# Greasy Patches Among Charges: Edits to a Helical Minibinder

What does a small protein need in order to hold a surface that is oily in one spot and charged in the next? The target here is an anti-sigma factor antagonist from a Pseudomonadota bacterium, and the site on it poses that problem. Leucine, valine, isoleucine and phenylalanine side chains offer grease to pack against, but arginines, a lysine and a glutamate sit among them, and stretches of backbone are open to hydrogen bonding. A binder has to bury oily surface without stranding charge.

The binder is a 66-residue minibinder built mostly of helices. The structures and the verdicts below alike come from computer modelling; nothing has been measured at the bench.

Target sequence: MRWLKLPRRGVRRMNVTSRTEDGVVIVSVEGRVHRERARQFMLEAKLAIGDQWGGRVLLDCQNMTYISTAGLREVLLIAKKISRHQGRFAICTLAEGIDRAFEVIGFDQIIDIHKSSEAALASIS

Starting binder sequence: MDEELLRKIKEASDKNPGYKKKMVNALAQPPKNPKNGDVELFRRLAKIFPELKDVFLEEAEEAAKQ

Predicted complex (target, then binder):
Amino acid sequence: MRWLKLPRRGVRRMNVTSRTEDGVVIVSVEGRVHRERARQFMLEAKLAIGDQWGGRVLLDCQNMTYISTAGLREVLLIAKKISRHQGRFAICTLAEGIDRAFEVIGFDQIIDIHKSSEAALASIS
Amino acid sequence: MDEELLRKIKEASDKNPGYKKKMVNALAQPPKNPKNGDVELFRRLAKIFPELKDVFLEEAEEAAKQ
């Protein structure tokens, strides 16, 4: 019985998952949103949101350890699209160094950012 | 991004009305070459913010090593 070999030895790993809780689409990103993964991140987030651009979306960054400028650009574009559809968007649980980068870049002026998922869910409910 | 860079950017932001809008607009521009997106961004920021030119050019050099 010889069947498919699945070489899964990537040097850089990123995982995007999603779930819906109480009408909120929660997109969880894990690992490194490297520049080579930014388009994958965008496509997977769009798939998770589906037709809910006018709804409520939370980006859960609890396990995100790095984000490139390409990744930041995709987050910005997602936020803008949700806003154009009159939806609500929040980000939660940014690692300390990453949350300062978000503040410096000015994302805190245009996106709801919270230290916990509970606070973020309350802000967009 | 390291603590010294963030401190220098915050100081420039406090002195430059519209800093965050210029930063967000610069980030929103797609890179010409996606592989060099960080390098292109930092070089663009060096032009937009000449008071941070040396800082952003140094970040561009570090990004090019990756």

On the target, the greasy part includes Leu72, Leu76, Val104, Ile105 and Phe107, while Arg35, Arg73, Lys80, Arg100 and Glu103 supply the charge. The starting binder lays its first two helices over much of this, with Leu6, Ile9, Met23, Val24 and Leu27 packing and Glu3 pairing with target Arg100. It serves as the first template, and each mutant is compared with the best design up to that point.

## p.Leu27Phe

Is p.Leu27Phe, in the binder's second helix, an upgrade over the template for binding?

Yes, it's predicted to be a large upgrade, and Phe27 enters the template. Leu27 packs against target Leu72, Arg73 and Phe107. Phe27 keeps all three, adds Ile105, and its backbone now hydrogen-bonds to Arg73. The likely reason is size: a broad aromatic ring covers more of this mixed patch than leucine does.

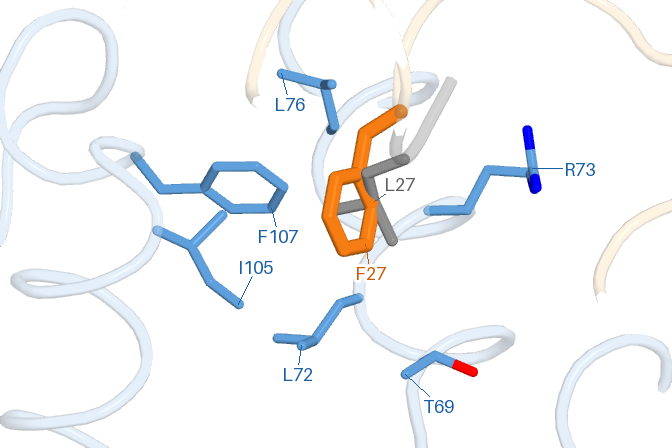
Close-up of p.Leu27Phe with the old side chain in gray, the new one in orange and target residues Thr69, Leu72, Arg73, Leu76, Ile105 and Phe107 in blue. These views use one predicted model apiece and draw its polar contacts as dashes; the discussion ignores those that don't recur across predictions.

## p.Glu3Leu + p.Phe27Tyr + p.Asp38Asn

What would you expect p.Glu3Leu + p.Phe27Tyr + p.Asp38Asn to do to the strength of binding, if anything?

Probably weaken it, and by a lot, so the template stays as it is. Tyr27 holds every contact of Phe27 and adds target Thr69. The losses are elsewhere: Glu3 gives up its salt bridge with Arg100, and Asp38, at the third helix, gives up one with Arg35, leaving Asn38 only a light touch on Ala70 and Arg73. Losing two charge pairs plausibly accounts for the drop, though the three edits can't be separated.

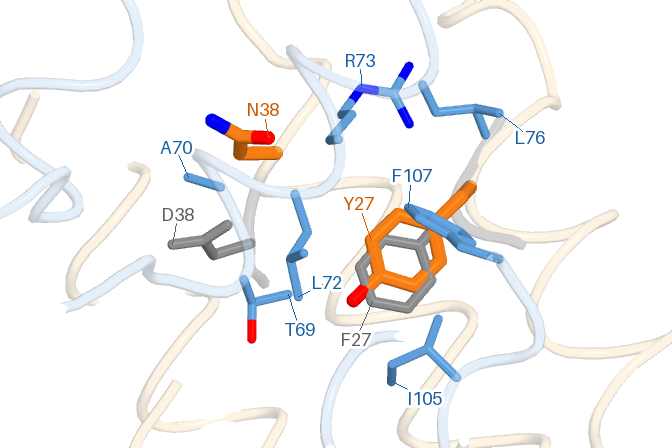
Close-up of p.Phe27Tyr and p.Asp38Asn with target residues Thr69, Ala70, Leu72, Arg73, Leu76, Ile105 and Phe107.

## p.Pro31Asp + p.Asn33Asp + p.Lys53Arg

Up, down or flat: how does p.Pro31Asp + p.Asn33Asp + p.Lys53Arg affect binding?

Up, according to the model, and all three edits join the template. Pro31, in the loop after the second helix, only grazes target Arg73, whereas Asp31 forms a salt bridge with it. Positions 33 and 53 have no steady contact with the target before or after. The new pairing of opposite charges is the likeliest source of the gain, but this mutant alone doesn't prove it.

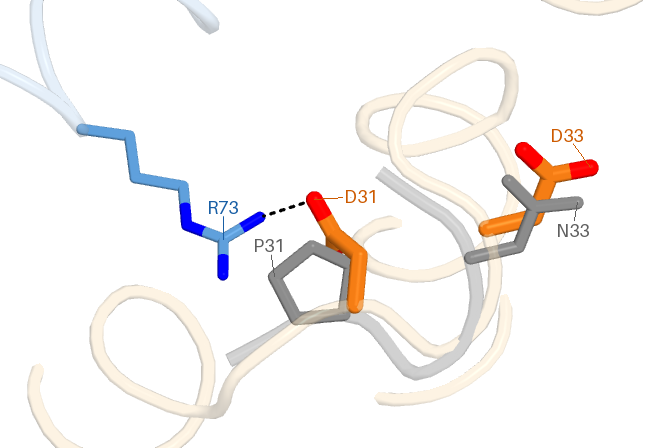
Close-up of p.Pro31Asp and p.Asn33Asp with target residue Arg73.

## p.Lys20Asn + p.Met23His

Does p.Lys20Asn + p.Met23His, a pair of edits in the second helix, help or hurt?

It hurts, with a large predicted loss, and the template is unchanged. In the template, Lys20 reaches the target with its side chain: it hydrogen-bonds to the backbone of Glu103, forms salt bridges with Glu103 and Asp108, and packs against Gly106 and Gln109. Met23 packs on Ile105. The mutant's pose is too uncertain to read new contacts from. Asparagine is shorter than lysine and uncharged, so it probably can't replace those salt bridges; what histidine contributes is unclear.

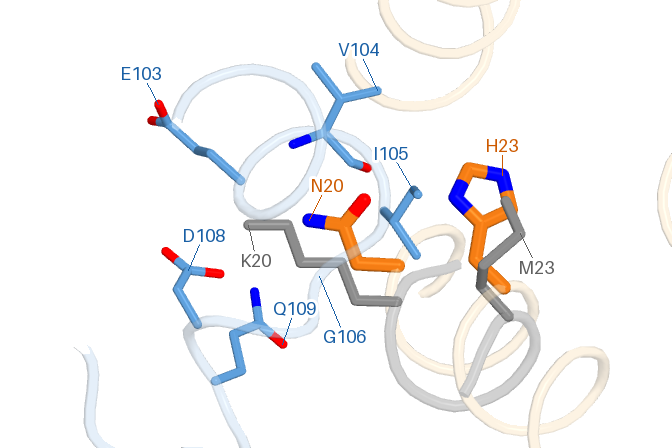
Close-up of p.Lys20Asn and p.Met23His with target residues Glu103, Val104, Ile105, Gly106, Asp108 and Gln109.

## p.Ala28Met

Is p.Ala28Met, next door to Phe27, an upgrade over the template?

No, it's a downgrade, and a large one by prediction; Ala28 stays. The contacts don't explain this. Ala28 packs on target Lys80, and Met28 keeps that while adding Leu76. Phe27 even gains packing on Leu72. The extra bulk may carry a cost that a list of contacts doesn't show, but that is only a guess.

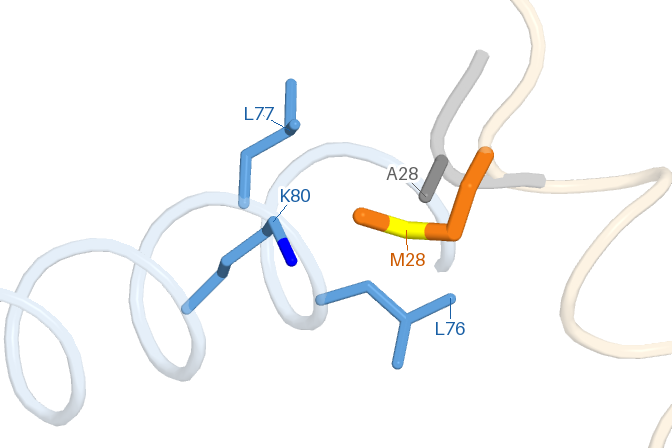
Close-up of p.Ala28Met with target residues Leu76, Leu77 and Lys80.

## p.Lys20Asn + p.Ala28Gln + p.Leu41Thr

What should p.Lys20Asn + p.Ala28Gln + p.Leu41Thr do to the strength of binding?

Probably weaken it greatly, so none of the three is kept. At stake are the Lys20 contacts with Glu103, Gly106, Asp108 and Gln109, the packing of Ala28 on Lys80, and a faint touch of Leu41, in the third helix, on Thr69. The model doesn't settle on a trustworthy arrangement for the mutant. Losing the lysine's charge is a plausible part of the cost, but the edits arrive together and can't be ranked.

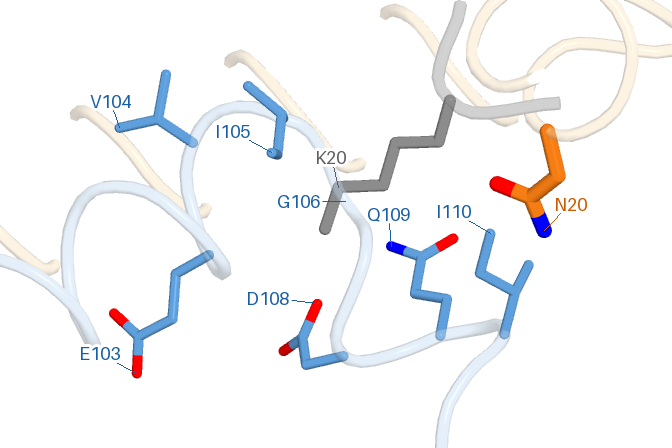
Close-up of p.Lys20Asn with target residues Glu103, Val104, Ile105, Gly106, Asp108, Gln109 and Ile110.

## p.Lys10Leu + p.Ala28Arg + p.Leu41Asp

Up, down or flat: where does p.Lys10Leu + p.Ala28Arg + p.Leu41Asp take binding?

Far down, in the model's estimate, and the template holds. Lys10, in the first helix, makes a salt bridge with target Glu103 that leucine cannot make. Ala28 sits against Lys80, where an arginine would bring like charge near like charge. Either could hurt, but with no dependable pose for the mutant, the blame stays shared among the three edits.

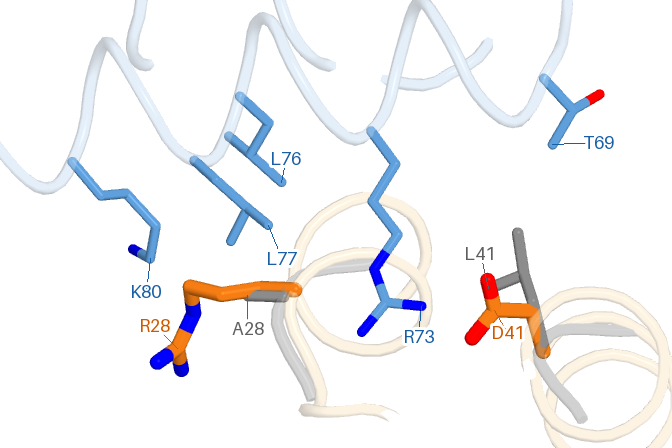
Close-up of p.Ala28Arg and p.Leu41Asp, laid onto the earlier design's pose, with target residues Thr69, Arg73, Leu76, Leu77 and Lys80.

## p.Asn36Leu + p.Asp38Thr + p.Phe49Val

Does p.Asn36Leu + p.Asp38Thr + p.Phe49Val help or hurt?

It helps, by prediction, and all three edits are carried forward. Residues 36 and 49 are in loops and have no steady target contact in either version. In the current template Asp38 merely brushes Arg35, Thr69 and Ala70; Thr38 packs properly on Ala70. Threonine is uncharged and has a methyl group, which probably suits a small alanine better. Elsewhere, Lys20 gains packing on Val104 and Met1 loses Ile105. No single edit can claim the gain.

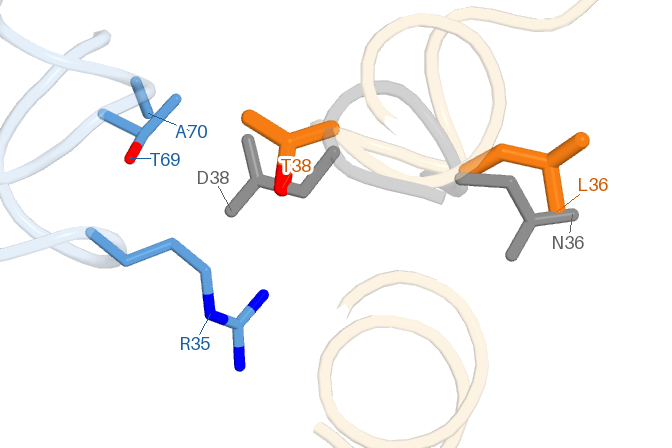
Close-up of p.Asp38Thr and p.Asn36Leu with target residues Arg35, Thr69 and Ala70.

## p.Met1Gln + p.Leu6Ala

Is p.Met1Gln + p.Leu6Ala, at the binder's front end, an upgrade over the template?

No, the model calls it a severe downgrade, and both original residues remain. Met1 packs on target Thr69 and shares a backbone-to-backbone hydrogen bond with Ile67. Leu6, in the first helix, packs on Ala101 and Val104. The mutant's own contacts can't be read with confidence. Both edits remove oily surface, the likely trouble, though which matters more is unknown.

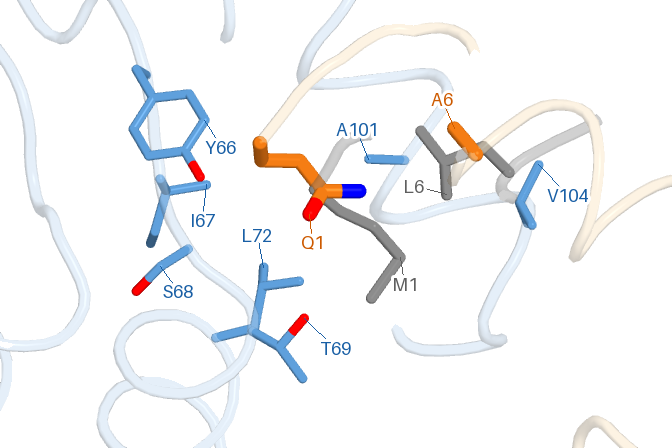
Close-up of p.Met1Gln and p.Leu6Ala with target residues Tyr66, Ile67, Ser68, Thr69, Leu72, Ala101 and Val104.

## p.Lys20Tyr + p.Phe27Trp + p.Arg44Tyr

What would p.Lys20Tyr + p.Phe27Trp + p.Arg44Tyr be expected to do to binding strength?

Probably weaken it, again by a wide margin, so the template stands. Lys20 holds the backbone of Glu103 and packs on Val104 and Gly106. Phe27 packs on Thr69, Arg73 and Phe107, with its backbone bonded to Arg73. Arg44, in the third helix, lies near Arg73, a like charge whose removal might look attractive. Any such relief evidently doesn't rescue the mutant. Losing the lysine's charge may matter, but the pose is too unsure to apportion the loss.

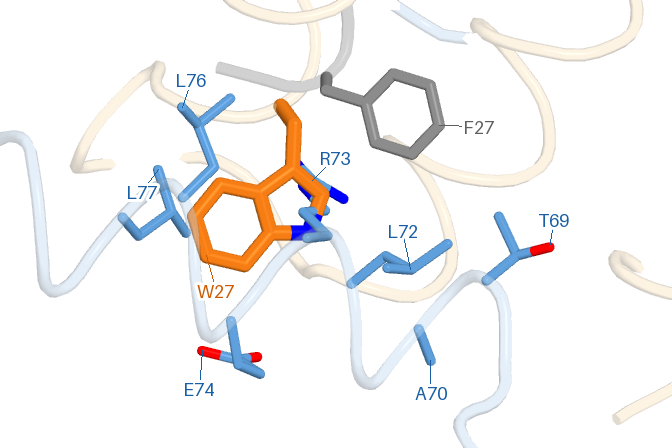
Close-up of p.Phe27Trp, laid onto the earlier design's pose, with target residues Thr69, Ala70, Leu72, Arg73, Glu74, Leu76 and Leu77.

## p.Phe27Ile

Up, down or flat: how does p.Phe27Ile, on its own, affect binding?

Down, and steeply, in the prediction; Phe27 stays. Here the effect belongs to one position. Phe27 packs on target Thr69, Arg73 and Phe107, and isoleucine is greasy too, but smaller and without a ring. That suggests oiliness alone isn't enough at this spot. The mutant's contacts can't be placed reliably, so the finer detail stays open.

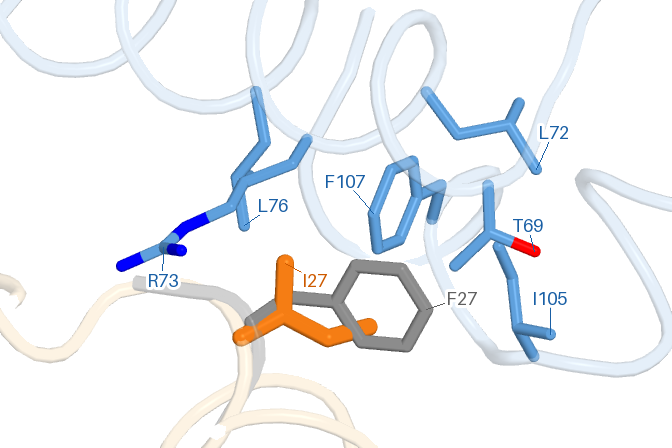
Close-up of p.Phe27Ile, laid onto the earlier design's pose, with target residues Thr69, Leu72, Arg73, Leu76, Ile105 and Phe107.

## p.Lys10Val + p.Ser13Lys + p.Lys20Gln

Does p.Lys10Val + p.Ser13Lys + p.Lys20Gln help or hurt?

It hurts badly, as modelled, and the template is kept. Val10 still packs on target Val104, as Lys10 does, and Ser13 loses only a faint touch there. Gln20 keeps Gly106 but loses Val104 and the hydrogen bond to the backbone of Glu103. Tyr19 picks up a hydrogen bond to the backbone of Val104, yet Val24, Phe27 and Thr38 each lose a contact. The weakened grip at position 20 is a reasonable suspect, not a proven one.

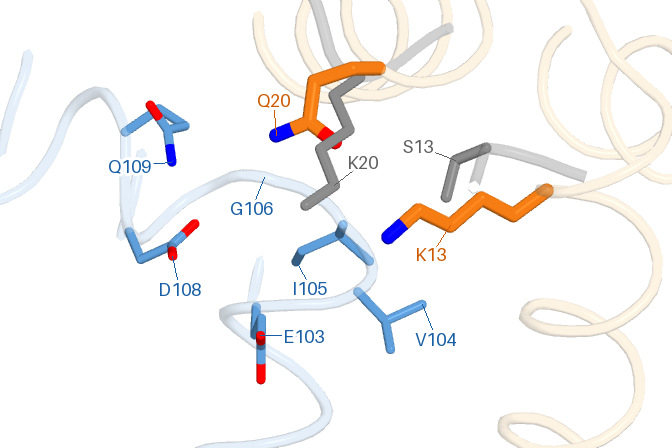
Close-up of p.Lys20Gln and p.Ser13Lys with target residues Glu103, Val104, Ile105, Gly106, Asp108 and Gln109.

## p.Phe27Glu

Is p.Phe27Glu, another single edit, an upgrade over the template?

No, it's predicted to be a major downgrade, and Phe27 remains. The whole binder shifts on the target. Glu27 packs on Phe107 and Ile110, and its backbone bonds to Lys80 instead of Arg73. Lys20 loses its packing on Val104 and Gly106, and Met23 loses Ile105. A charged side chain probably fits poorly against so much grease, even with an arginine nearby.

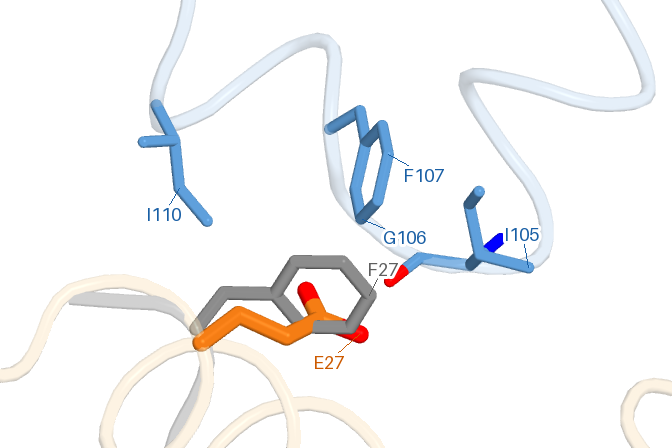
Close-up of p.Phe27Glu, with the old binder laid onto the new pose, showing target residues Ile105, Gly106, Phe107 and Ile110.

## p.Phe27Met + p.Thr38Val + p.Gln66Arg

What would you expect p.Phe27Met + p.Thr38Val + p.Gln66Arg to do to the strength of binding?

Probably weaken it sharply, leaving the template in place. Met27 keeps the backbone hydrogen bond to Arg73 and the packing on Phe107, but loses Thr69 and Arg73 as packing partners. Val38 holds Ala70 and adds Arg35. At the tail, Gln66 packs on Arg35, and Arg66 does not. Met23 and Val24 also lose contacts. Methionine's lack of a ring may explain the thinner packing at 27, but the three edits share the result.

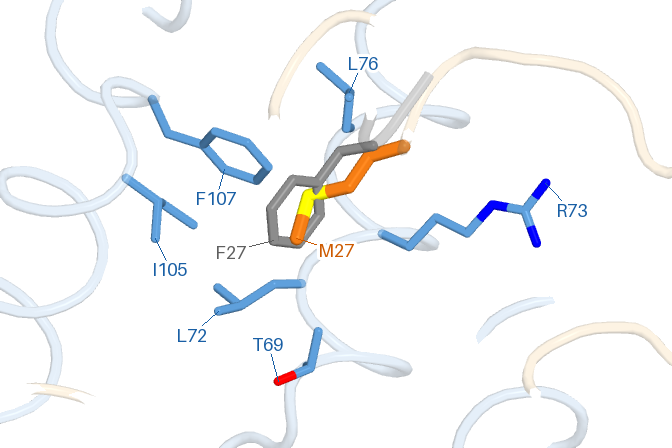
Close-up of p.Phe27Met with target residues Thr69, Leu72, Arg73, Leu76, Ile105 and Phe107.

## p.Glu3Pro + p.Phe42Leu

Up, down or flat: what does p.Glu3Pro + p.Phe42Leu do to binding?

Down, the model says, though less drastically than many of the mutants above; neither edit is kept. Glu3 now only skims target Arg100, and Pro3 has no steady contact. Phe42, in the third helix, packs on Thr69, which Leu42 scarcely reaches. Leucine's smaller side chain is a likely contributor, as is proline's poor fit within a helix, and the pair can't be untangled.

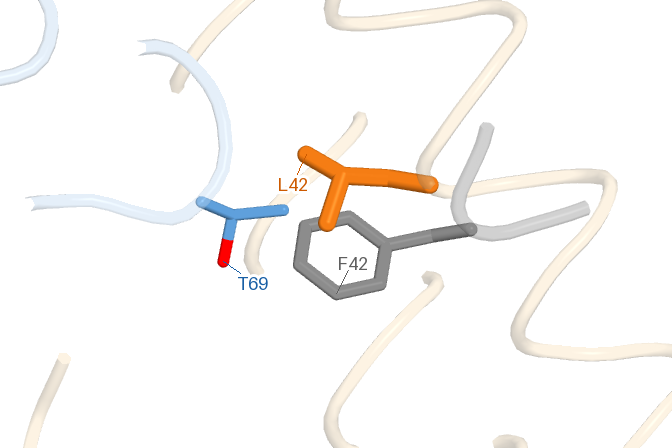
Close-up of p.Phe42Leu with target residue Thr69.

## p.Asp31Pro

Does p.Asp31Pro, which restores the starting residue at this one position, help or hurt?

It hurts, by a plain predicted margin, so Asp31 stays. The salt bridge with target Arg73 goes, and Pro31 just grazes that residue. Met1, Thr38 and Leu41 pick up some packing, while Met1 loses its backbone bond to Ile67 and Thr38 loses Ala70. Since this edit stands alone, it supports the idea that a negative charge facing Arg73 is worth having.

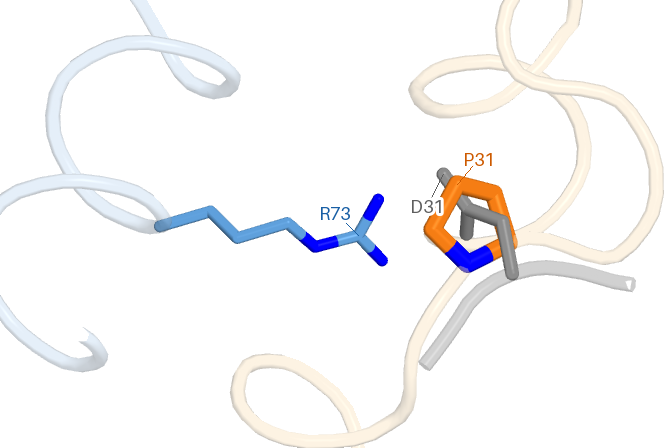
Close-up of p.Asp31Pro with target residue Arg73.

## p.Lys10Ser + p.Phe42Tyr

Is p.Lys10Ser + p.Phe42Tyr an upgrade over the template?

Yes, it's a predicted upgrade, and both edits are adopted. Lys10 packs on target Val104; Ser10 still does, and adds a hydrogen bond to Arg100. Tyr42 keeps the packing of Phe42 on Thr69 and also hydrogen-bonds to it. Each edit seems to add a polar contact without giving up packing, which would explain the gain, but their shares are unknown.

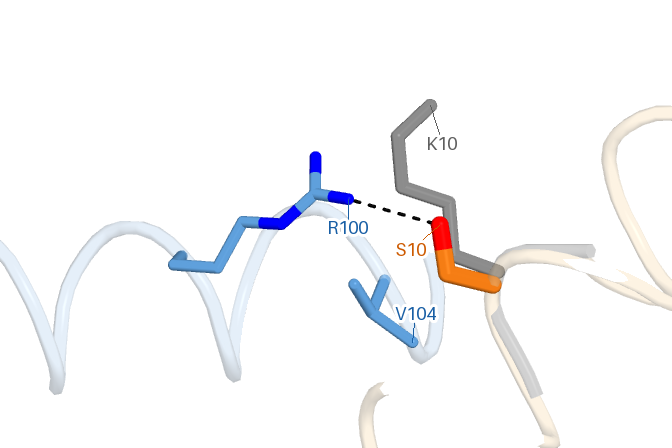
Close-up of p.Lys10Ser with target residues Arg100 and Val104.

## Where the design ends up

Which design is the overall best? It is this last one, carrying Ser10, Phe27, Asp31, Asp33, Leu36, Thr38, Tyr42, Val49 and Arg53, and it is predicted to bind far better than the start.

Final binder sequence: MDEELLRKISEASDKNPGYKKKMVNAFAQPDKDPKLGTVELYRRLAKIVPELRDVFLEEAEEAAKQ

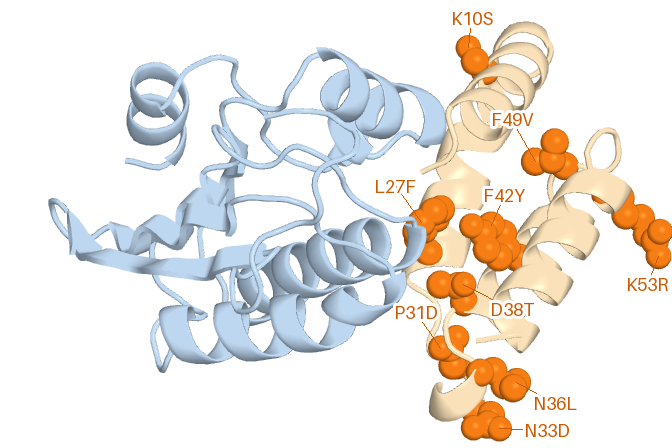
The whole final complex, with the target in pale blue, the binder in pale orange and the side chains that differ from the start as orange spheres.

## What this target wants from a binder

Which positions carry the interface? The predictions point first to binder residue 27, and favor phenylalanine there, against target Thr69, Arg73, Ile105 and Phe107. Leucine is worse, and isoleucine and glutamate each fail alone. Tyrosine, tryptophan and methionine appear only in losing groups, so the case against them is weaker.

Where does charge pay? Aspartate at 31, facing target Arg73, is supported by a single-edit reversal. Lysine at 20, reaching the backbone of Glu103, looks valuable: asparagine, glutamine and tyrosine all sit in losing mutants, though never alone.

What should stay small or greasy? Alanine at 28 is favored over methionine, for reasons the contacts don't show; glutamine and arginine also lose there, in company. Met1, Leu6 and Met23 supply oily packing, and mutants that replace them with something smaller or more polar lose, again as groups.

And the edges? Threonine at 38, serine at 10 and tyrosine at 42 suit spots where modest packing meets polar neighbors, but each arrives with other edits. What the predictions advise avoiding is clearer: a charged or ringless side chain at 27, added bulk at 28, and the loss of the negative charge opposite Arg73.